# Mutating a minibinder against a folate-pathway enzyme

How does a small protein grip a surface that is both oily and charged? Covering nonpolar side chains is usually favorable, but covering a charge strips away water that something must replace. That is the problem at this site on 2-amino-4-hydroxy-6-hydroxymethyldihydropteridine diphosphokinase from a Chloroflexota bacterium, where leucine, valine and proline lie among glutamates and arginines.

Target sequence: MKVSKAVVAFGSNIEPERFLPAAVRELARRVRLLAVSPVYQTPPVGAPGTPPFLNGALLLETSLSPRDLRQQVLRPIEAALGRVRGEDPNAPRTIDLDLVLYEGWVCAEPDLELPAPDVLRYAHVALPLADLVPHWVHPVTGETMAQIGARFAAVGTAFRQRDDVTSVLQALVEGAEPTDR

Starting 92-residue minibinder: QYYQESVLSPAETVRMIENALKSGNLNKLKWWFRFFLKFPGEEGFRESLVIVLRLLKDALKNGDLSEEFRRVAEELIAEAERVLREVDRERQ

The predicted pose of the binder on its target:
């Protein structure tokens, strides 16, 4: 009945040019995708030799609750694409899909935190959100995503936009809607 | 070399918790408390956790708090004490 807007942050550092489009295709089968941010190549975090990530964010609509969206959509897609969760939080990943914003929700449970703390913590989340939903107001701090993103401008100088990947993902988002015959 | 830069330190998060307590904003109190606990490896975390405990216990001395606010504050104190014991055990 009611549909809500949500933002999902994504990341990949194993064959991201293959796995990001695969993830977006799977998402499009399950929820209505509205937009994708520019995709950034970001320096790796953690152990030396870790490959760089491609990071970005997707705006979507769903009637699923935040928990159901994560458990019924995001987690199954990660599993199908070979996400291996190990002890190293910085290990290479085929795909991460993280619910970071959900319209109308502030939730502070150990297993569900909305907005996700990463929105305030990491440039590779904040900068795509600033591009995607610049006017979205963070319900706890009162800042817009543009204002939050501006705090990471210096860190963002190390990021490289991947227009090639962005264009592929945009085409998948646009092609997921019915067309006139 | 790569940096990860946090917008807020543990000390800054303590100030947000204190402001939420002063304003009586239960949703912000819970959210900032969870945010604070998310990053226990940050420098100054233990010291800030002790301050958070003091702030919550001091707030319970206020006779004007709603029943719901009191109940939440008591839950947060219990969680903070549990985390403090875990932090102290790991440092031994």
């Amino acid at each position: 009945m009611k549909v809500s807007k949500a933002v999902v942050a994504f990341g990949s550092n194993i064959e991201p040019e293959r796995f990001l489009p695969a993830a977006v295709r799977e998402l499009a089968r399950r929820v209505r995708l509205l937009a994708v941010s520019p995709v950034y190549q970001t320096p790796p975090v953690g152990a030396p030799g870790t490959p760089p990530f491609l990071n970005g964010a997707l705006l979507l609509e769903t009637s699923l609750s935040p928990r159901d969206l994560r458990q019924q959509v995001l987690r199954p897609i990660e599993a199908a694409l070979g996400r291996v969760r190990g002890e190293d939080p910085n290990a290479p990943r085929t795909i991460d899909l993280d619910l970071v914003l959900y319209e109308g929700w502030v939730c502070a449970e150990p297993d569900l935190e909305l907005p996700a703390p990463d929105v305030l913590r990491y440039a590779h989340v904040a900068l795509p959100l600033a591009d995607l939903v610049p006017h979205w107001v963070h319900p706890v701090t009162g800042e817009t995503m543009a204002q939050i993103g501006a705090r990471f401008a210096a860190v963002g100088t190390a990021f490289r936009q991947r227009d090639d990947v962005t264009s592929v993902l945009q085409a998948l988002v646009e092609g997921a809607e019915p067309t006139d015959r | 070399q790569y940096y990860q830069e946090s917008v807020l330190s543990p000390a800054e998060t303590v100030r947000m918790i204190e402001n939420a307590l002063k304003s009586g904003n239960l949703n912000k109190l819970k959210w900032w408390f969870r945010f604070f606990l998310k990053f226990p490896g940050e420098e100054g975390f233990r010291e800030s956790l002790v301050i958070v405990l003091r702030l919550l216990k001091d707030a319970l001395k206020n006779g004007d708090l709603s029943e719901e606010f009191r109940r939440v504050a008591e839950e947060l104190i219990a969680e903070a004490e549990r985390v403090l014991r875990e932090v102290d055990r790991e440092r031994q």

Every structure and binding outcome here is computed, not measured.

The binder initially meets the target through its N-terminal loop and the region around helix 2. Each candidate mutates the running best, and only improvements carry forward. Target residues are labelled as such; all others are the binder's.

## E5D+R34E

Loop residue E5 rests against target V155, while R34 in helix 2 lies on target A108 and P110. Should E5D+R34E be avoided?

Prediction: Yes, binding drops sharply. No reliable bound arrangement emerges, so contacts cannot explain why. Reversing the charge at 34 may repel nearby target glutamates.

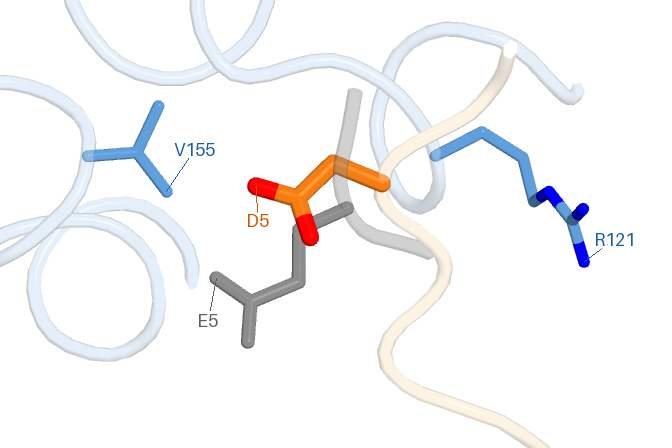
E5D with target R121 and V155; the old side chain is gray, the new one orange and the target's residues blue. Only one of the repeated predictions is pictured each time, with dashes for its possible hydrogen bonds; the text goes by what most predictions agree on, which may be fewer bonds.

## Y2L+Q4L

In the N-terminal loop, Y2 touches target P43 and Q4 has no regular partner. True or false: Y2L+Q4L would outperform the running best.

Prediction: False, the two would roughly tie. L2 loses the contact and L4 grazes target Y122, suggesting that Y2's packing matters little.

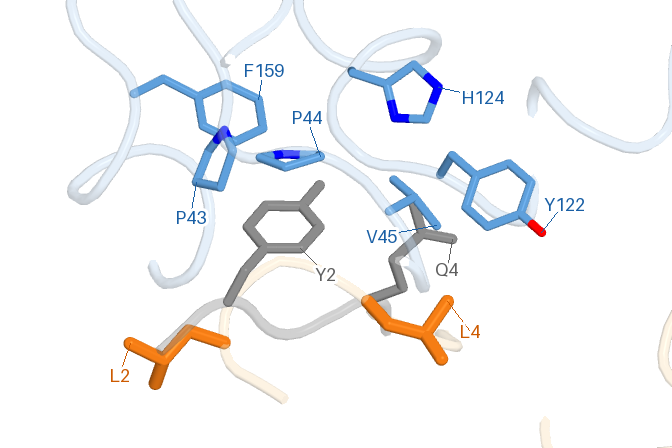
Y2L and Q4L with target P43, V45 and Y122.

## K38H

K38 in helix 2 forms a salt bridge with target E113 and leans on target P117. Does binding survive K38H intact?

Prediction: Yes, and it improves, so K38H carries forward. H38 hydrogen-bonds to target E113, packs against target P117 and R121, and adds a backbone hydrogen bond to that arginine, which F35 now touches too. The compact ring probably supplies packing surface while still satisfying the glutamate.

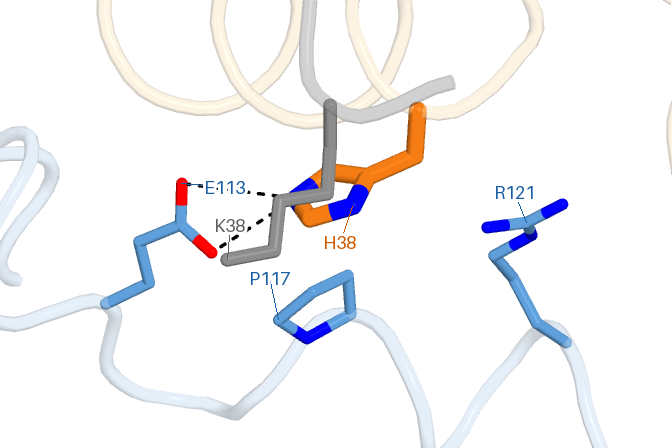
K38H with target E113, P117 and R121.

## Y2L+R34L

Y2 now lacks a stable contact, while R34 touches target A108, P110 and E113. How should Y2L+R34L rank against the running best?

Prediction: Below it. L2 stays unengaged, and L34 meets target A108, E109 and E113. Since Y2L was tolerated earlier, the likelier cost is replacing a positive charge with hydrocarbon beside glutamates.

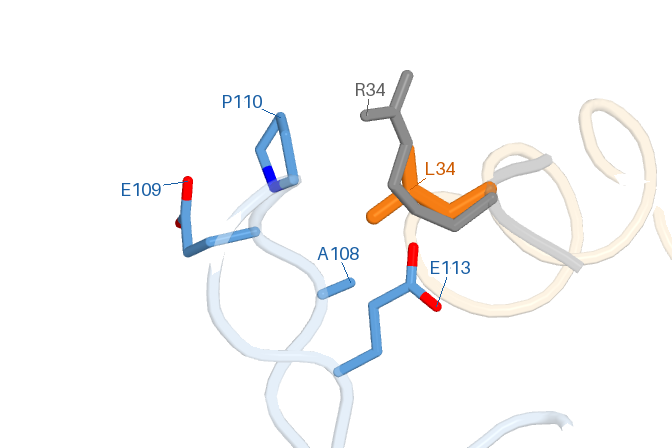
R34L with target A108, E109, P110 and E113.

## V7I+L8Y

In the loop, V7 sits against target L120, R151 and F152, while L8 only brushes target L120. Does V7I+L8Y outperform the running best?

Prediction: Yes, by a wide margin, and both mutations are kept. I7 also reaches target I148 and makes backbone hydrogen bonds with target L120 and R151. Y8 covers target L120 and T141 and hydrogen-bonds to target E143. Fuller packing and new polar bonds plausibly anchor the loop, though neither mutation is tested alone.

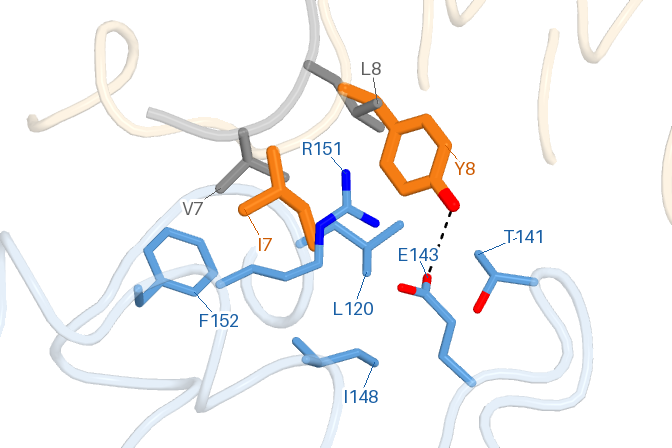
V7I and L8Y with target L120, T141, E143, I148, R151 and F152.

## Y3F+F35A

Loop residue Y3 skims target R121 and Y122; F35 in helix 2 covers target P117, L120 and R121. Does Y3F+F35A impair binding?

Prediction: Yes, severely. F3 finds target V45, but A35 holds no lasting contact. Alanine's methyl group is probably too small to replace the ring.

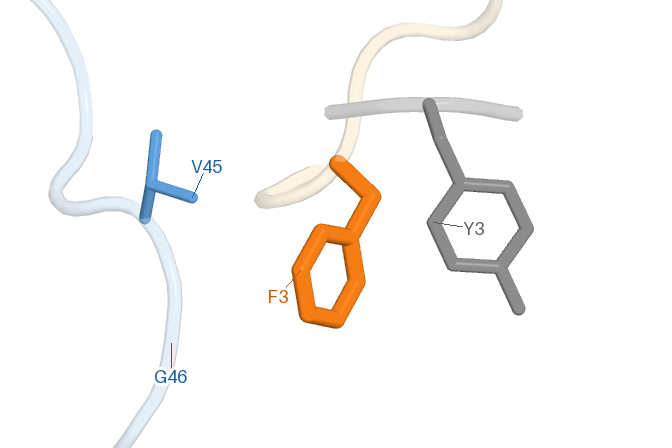
Y3F with target V45 and G46, the old binder overlaid on the new pose.

## Y8H+K30L

Y8 contacts target L120, T141 and E143, and K30 in helix 2 forms a salt bridge with target E109. Should Y8H+K30L be avoided?

Prediction: Yes, binding falls steeply. The binder shifts, with H8 hydrogen-bonding to the backbone of target L120 and L30 merely grazing target A108. Losing both glutamate partners may be responsible.

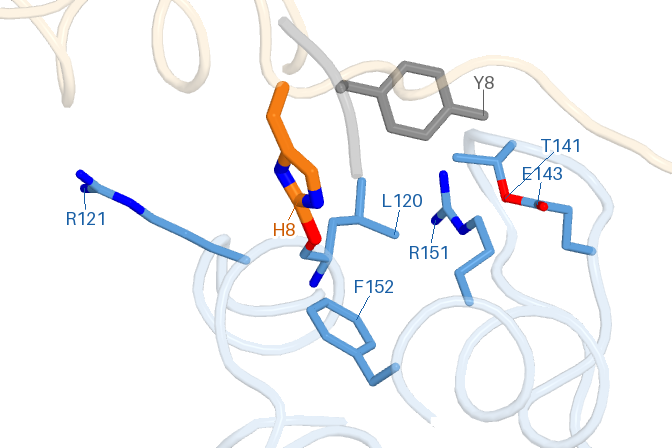
Y8H with target L120, R121, T141 and E143.

## S6Y+W32Q+R34K

Loop residue S6 touches target R121. In helix 2, W32 covers target V140 and T141, and R34 meets target P110 and E113. True or false: S6Y+W32Q+R34K would beat the running best.

Prediction: False, it would do far worse. Y6 scarcely reaches target R121, Q32 retains only target V140, and K34 moves to target A108. I7 and H38 also lose backbone hydrogen bonds, so the damage seems widely spread.

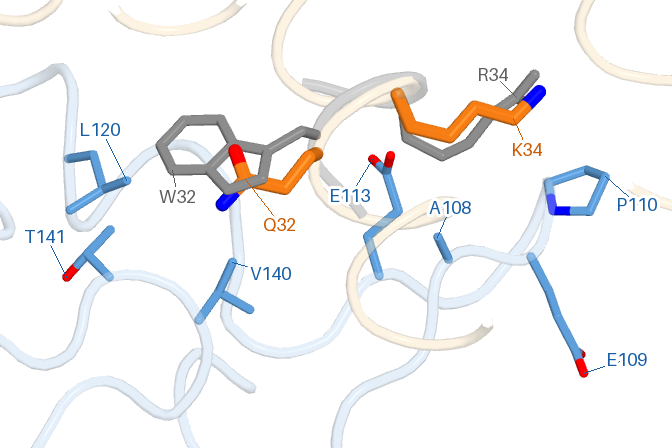
R34K and W32Q with target A108, P110, E113, V140 and T141.

## Q1D+Y2K+I7T

Q1 has no settled partner, Y2 now touches target V45, and I7 nestles among target L120, I148, R151 and F152. Does binding survive Q1D+Y2K+I7T intact?

Prediction: No, it weakens. D1 and K2 are unengaged. T7 hydrogen-bonds to the target backbone but stops packing against target L120 and I148, suggesting that a smaller, polar residue suits this patch poorly.

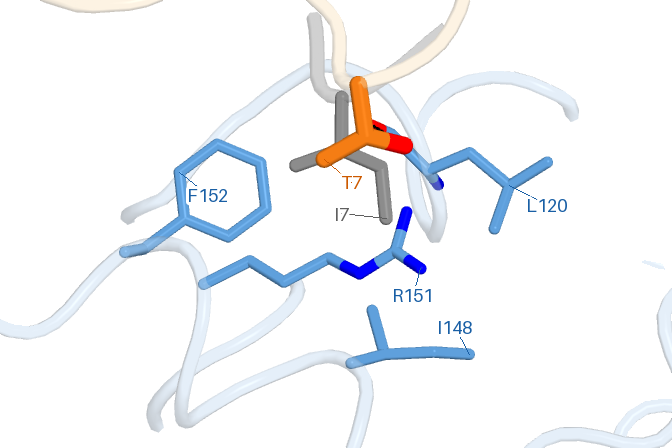
I7T with target L120, I148, R151 and F152.

## S6E+I7Q+R34I

S6 leans on target R121, I7 fills the patch around target L120, and R34 contacts target P110 and E113. Where should S6E+I7Q+R34I rank against the running best?

Prediction: Far below it. E6 disengages, Q7 only brushes target R121, and I34 meets target A108 and E113. The lost loop anchor probably contributes, though K30's salt bridge also disappears.

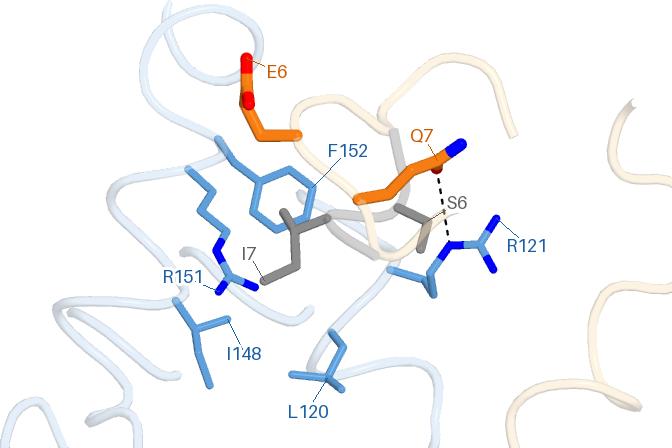
I7Q and S6E with target L120, R121, I148, R151 and F152.

## Y8F+N27A+H38K

Y8 hydrogen-bonds to target E143, N27 in helix 2 grazes target V106, and H38 engages target E113, P117 and R121. Does Y8F+N27A+H38K outperform the running best?

Prediction: No, it falls far short. F8 still packs but lacks the hydroxyl for target E143, while A27 changes little. K38 regains its salt bridge but releases target R121. Undoing K38H likely explains part of the loss.

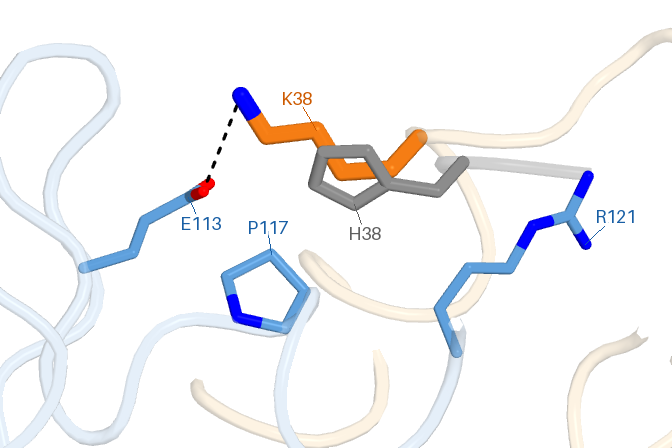
H38K with target E113, P117 and R121.

## E5V+F39L+P40R

E5 rests on target V155; neither F39 in helix 2 nor P40 just beyond it has a persistent contact. Does E5V+F39L+P40R impair binding?

Prediction: No, it improves binding and becomes the running best. V5 lightly touches target R121 and F152, L39 grazes target R121, and R40 stays unengaged. These faint contacts do not explain the gain.

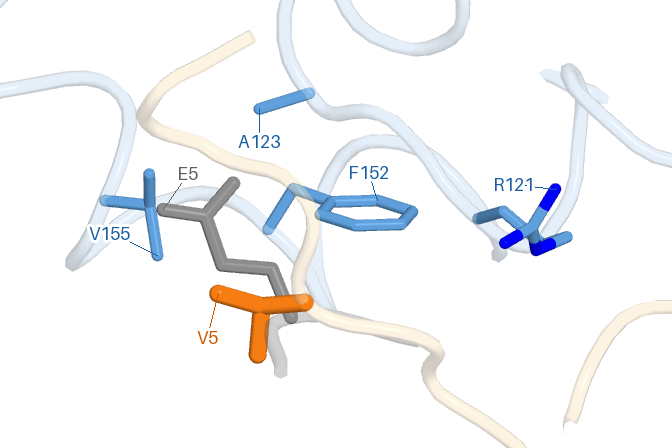
E5V with target R121, A123, F152 and V155.

## V5Q

V5 only skims target R121 and F152. Should V5Q be avoided?

Prediction: Not necessarily; it is about neutral. Q5 makes the same glancing contacts, so this position apparently need not be hydrophobic.

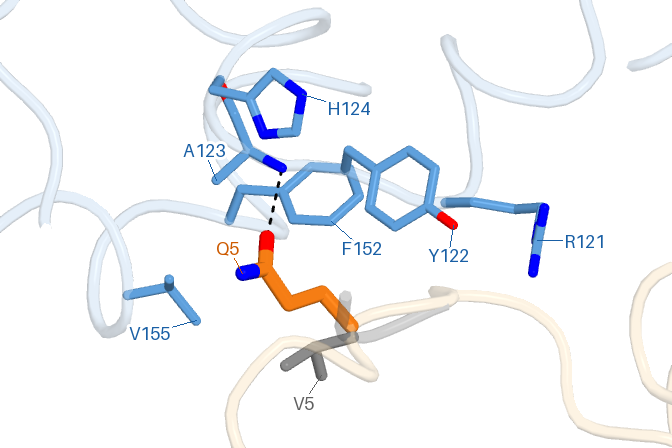
V5Q with target R121, Y122, F152 and V155.

## F69M

F69 sits in helix 4, off the interface. True or false: F69M would outperform the running best.

Prediction: False, they would about tie. M69 is equally uninvolved, and this nonpolar swap presumably preserves the fold.

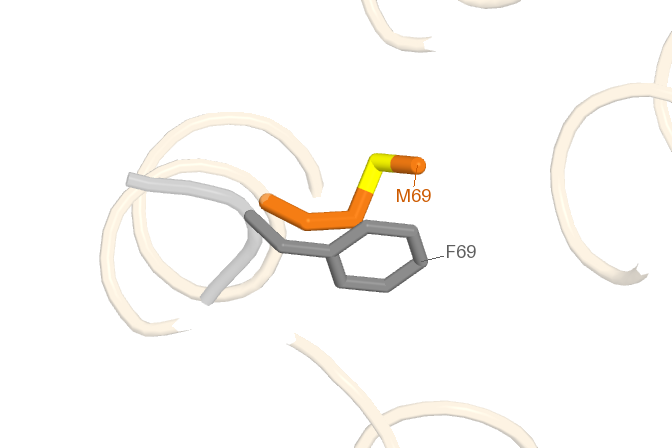
F69M, with no target residue near enough to draw.

## V5L+F35L

V5 brushes target R121 and F152, while F35 spans target P117, L120 and R121. Does binding survive V5L+F35L intact?

Prediction: No, it weakens. L5 behaves like valine, but L35 loses target L120. W31 also loses its contact with target V106 and its hydrogen bond to target L114. Given position 5's tolerance, the missing ring is the likelier cause.

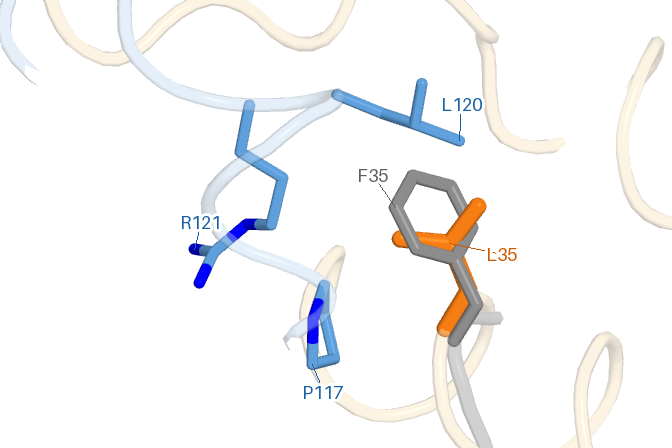
F35L with target P117, L120 and R121.

## V5Q+G24K+F69M

V5 grazes target R121 and F152; loop residue G24 and helical F69 have no regular target partners. How should V5Q+G24K+F69M rank against the running best?

Prediction: About level. Q5 keeps the light contacts, and K24 and M69 add none. Q4 slips off target Y122, apparently at little cost.

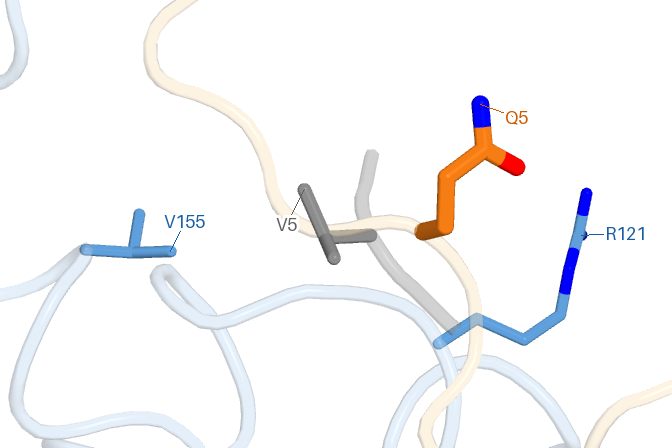
V5Q with target R121 and V155.

## Y8W+F35L+L39V

Y8 engages target L120, T141 and E143, F35 covers target P117, L120 and R121, and L39 skims that arginine. Does Y8W+F35L+L39V outperform the running best?

Prediction: No, it underperforms badly. W8 and L35 retain only target L120, while V39 remains marginal. I7 loses its backbone hydrogen bonds, perhaps because bulky tryptophan displaces the loop.

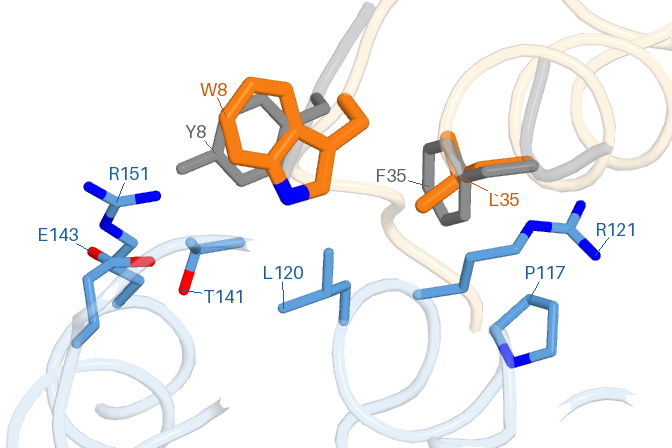
Y8W and F35L with target P117, L120, R121, T141 and E143.

## What this target wants from a binder

The best design carries E5V+V7I+L8Y+K38H+F39L+P40R. It has a confidently modelled interface and is predicted to bind far better than the start.

Final sequence: QYYQVSIYSPAETVRMIENALKSGNLNKLKWWFRFFLHLRGEEGFRESLVIVLRLLKDALKNGDLSEEFRRVAEELIAEAERVLREVDRERQ

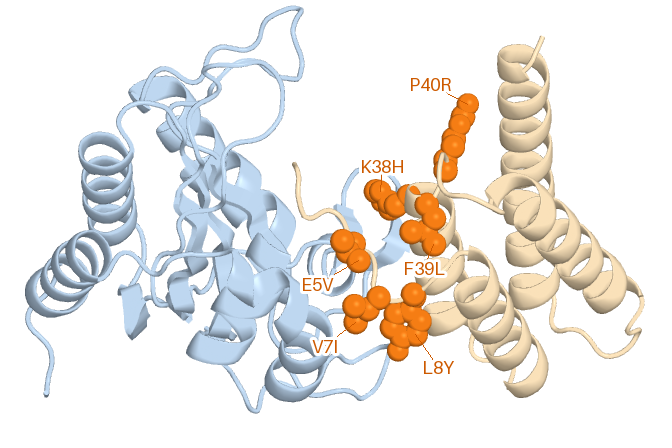
The final complex, with the target pale blue, the binder pale orange and side chains that differ from the start as orange spheres.

The predictions favor gripping target L120 with both the loop and helix 2. In the loop, they favor nonpolar isoleucine at 7, with its backbone hydrogen-bonded, and tyrosine at 8, whose hydroxyl reaches target E143. On the helix, they favor phenylalanine at 35 and histidine over lysine at 38, linking target E113 and R121.

W31 and W32 cover the surface around target V140, while K30 and R34 place positive charge near target E109 and E113. All look worth keeping, although W31 is never mutated and the others never alone. Positions 5 and 69 appear tolerant.

The predictions argue against polar residues at 7, histidine, phenylalanine or tryptophan at 8, smaller side chains at 35, and replacing R34. Each warning comes from combined mutations, so the cost of any single one remains an inference.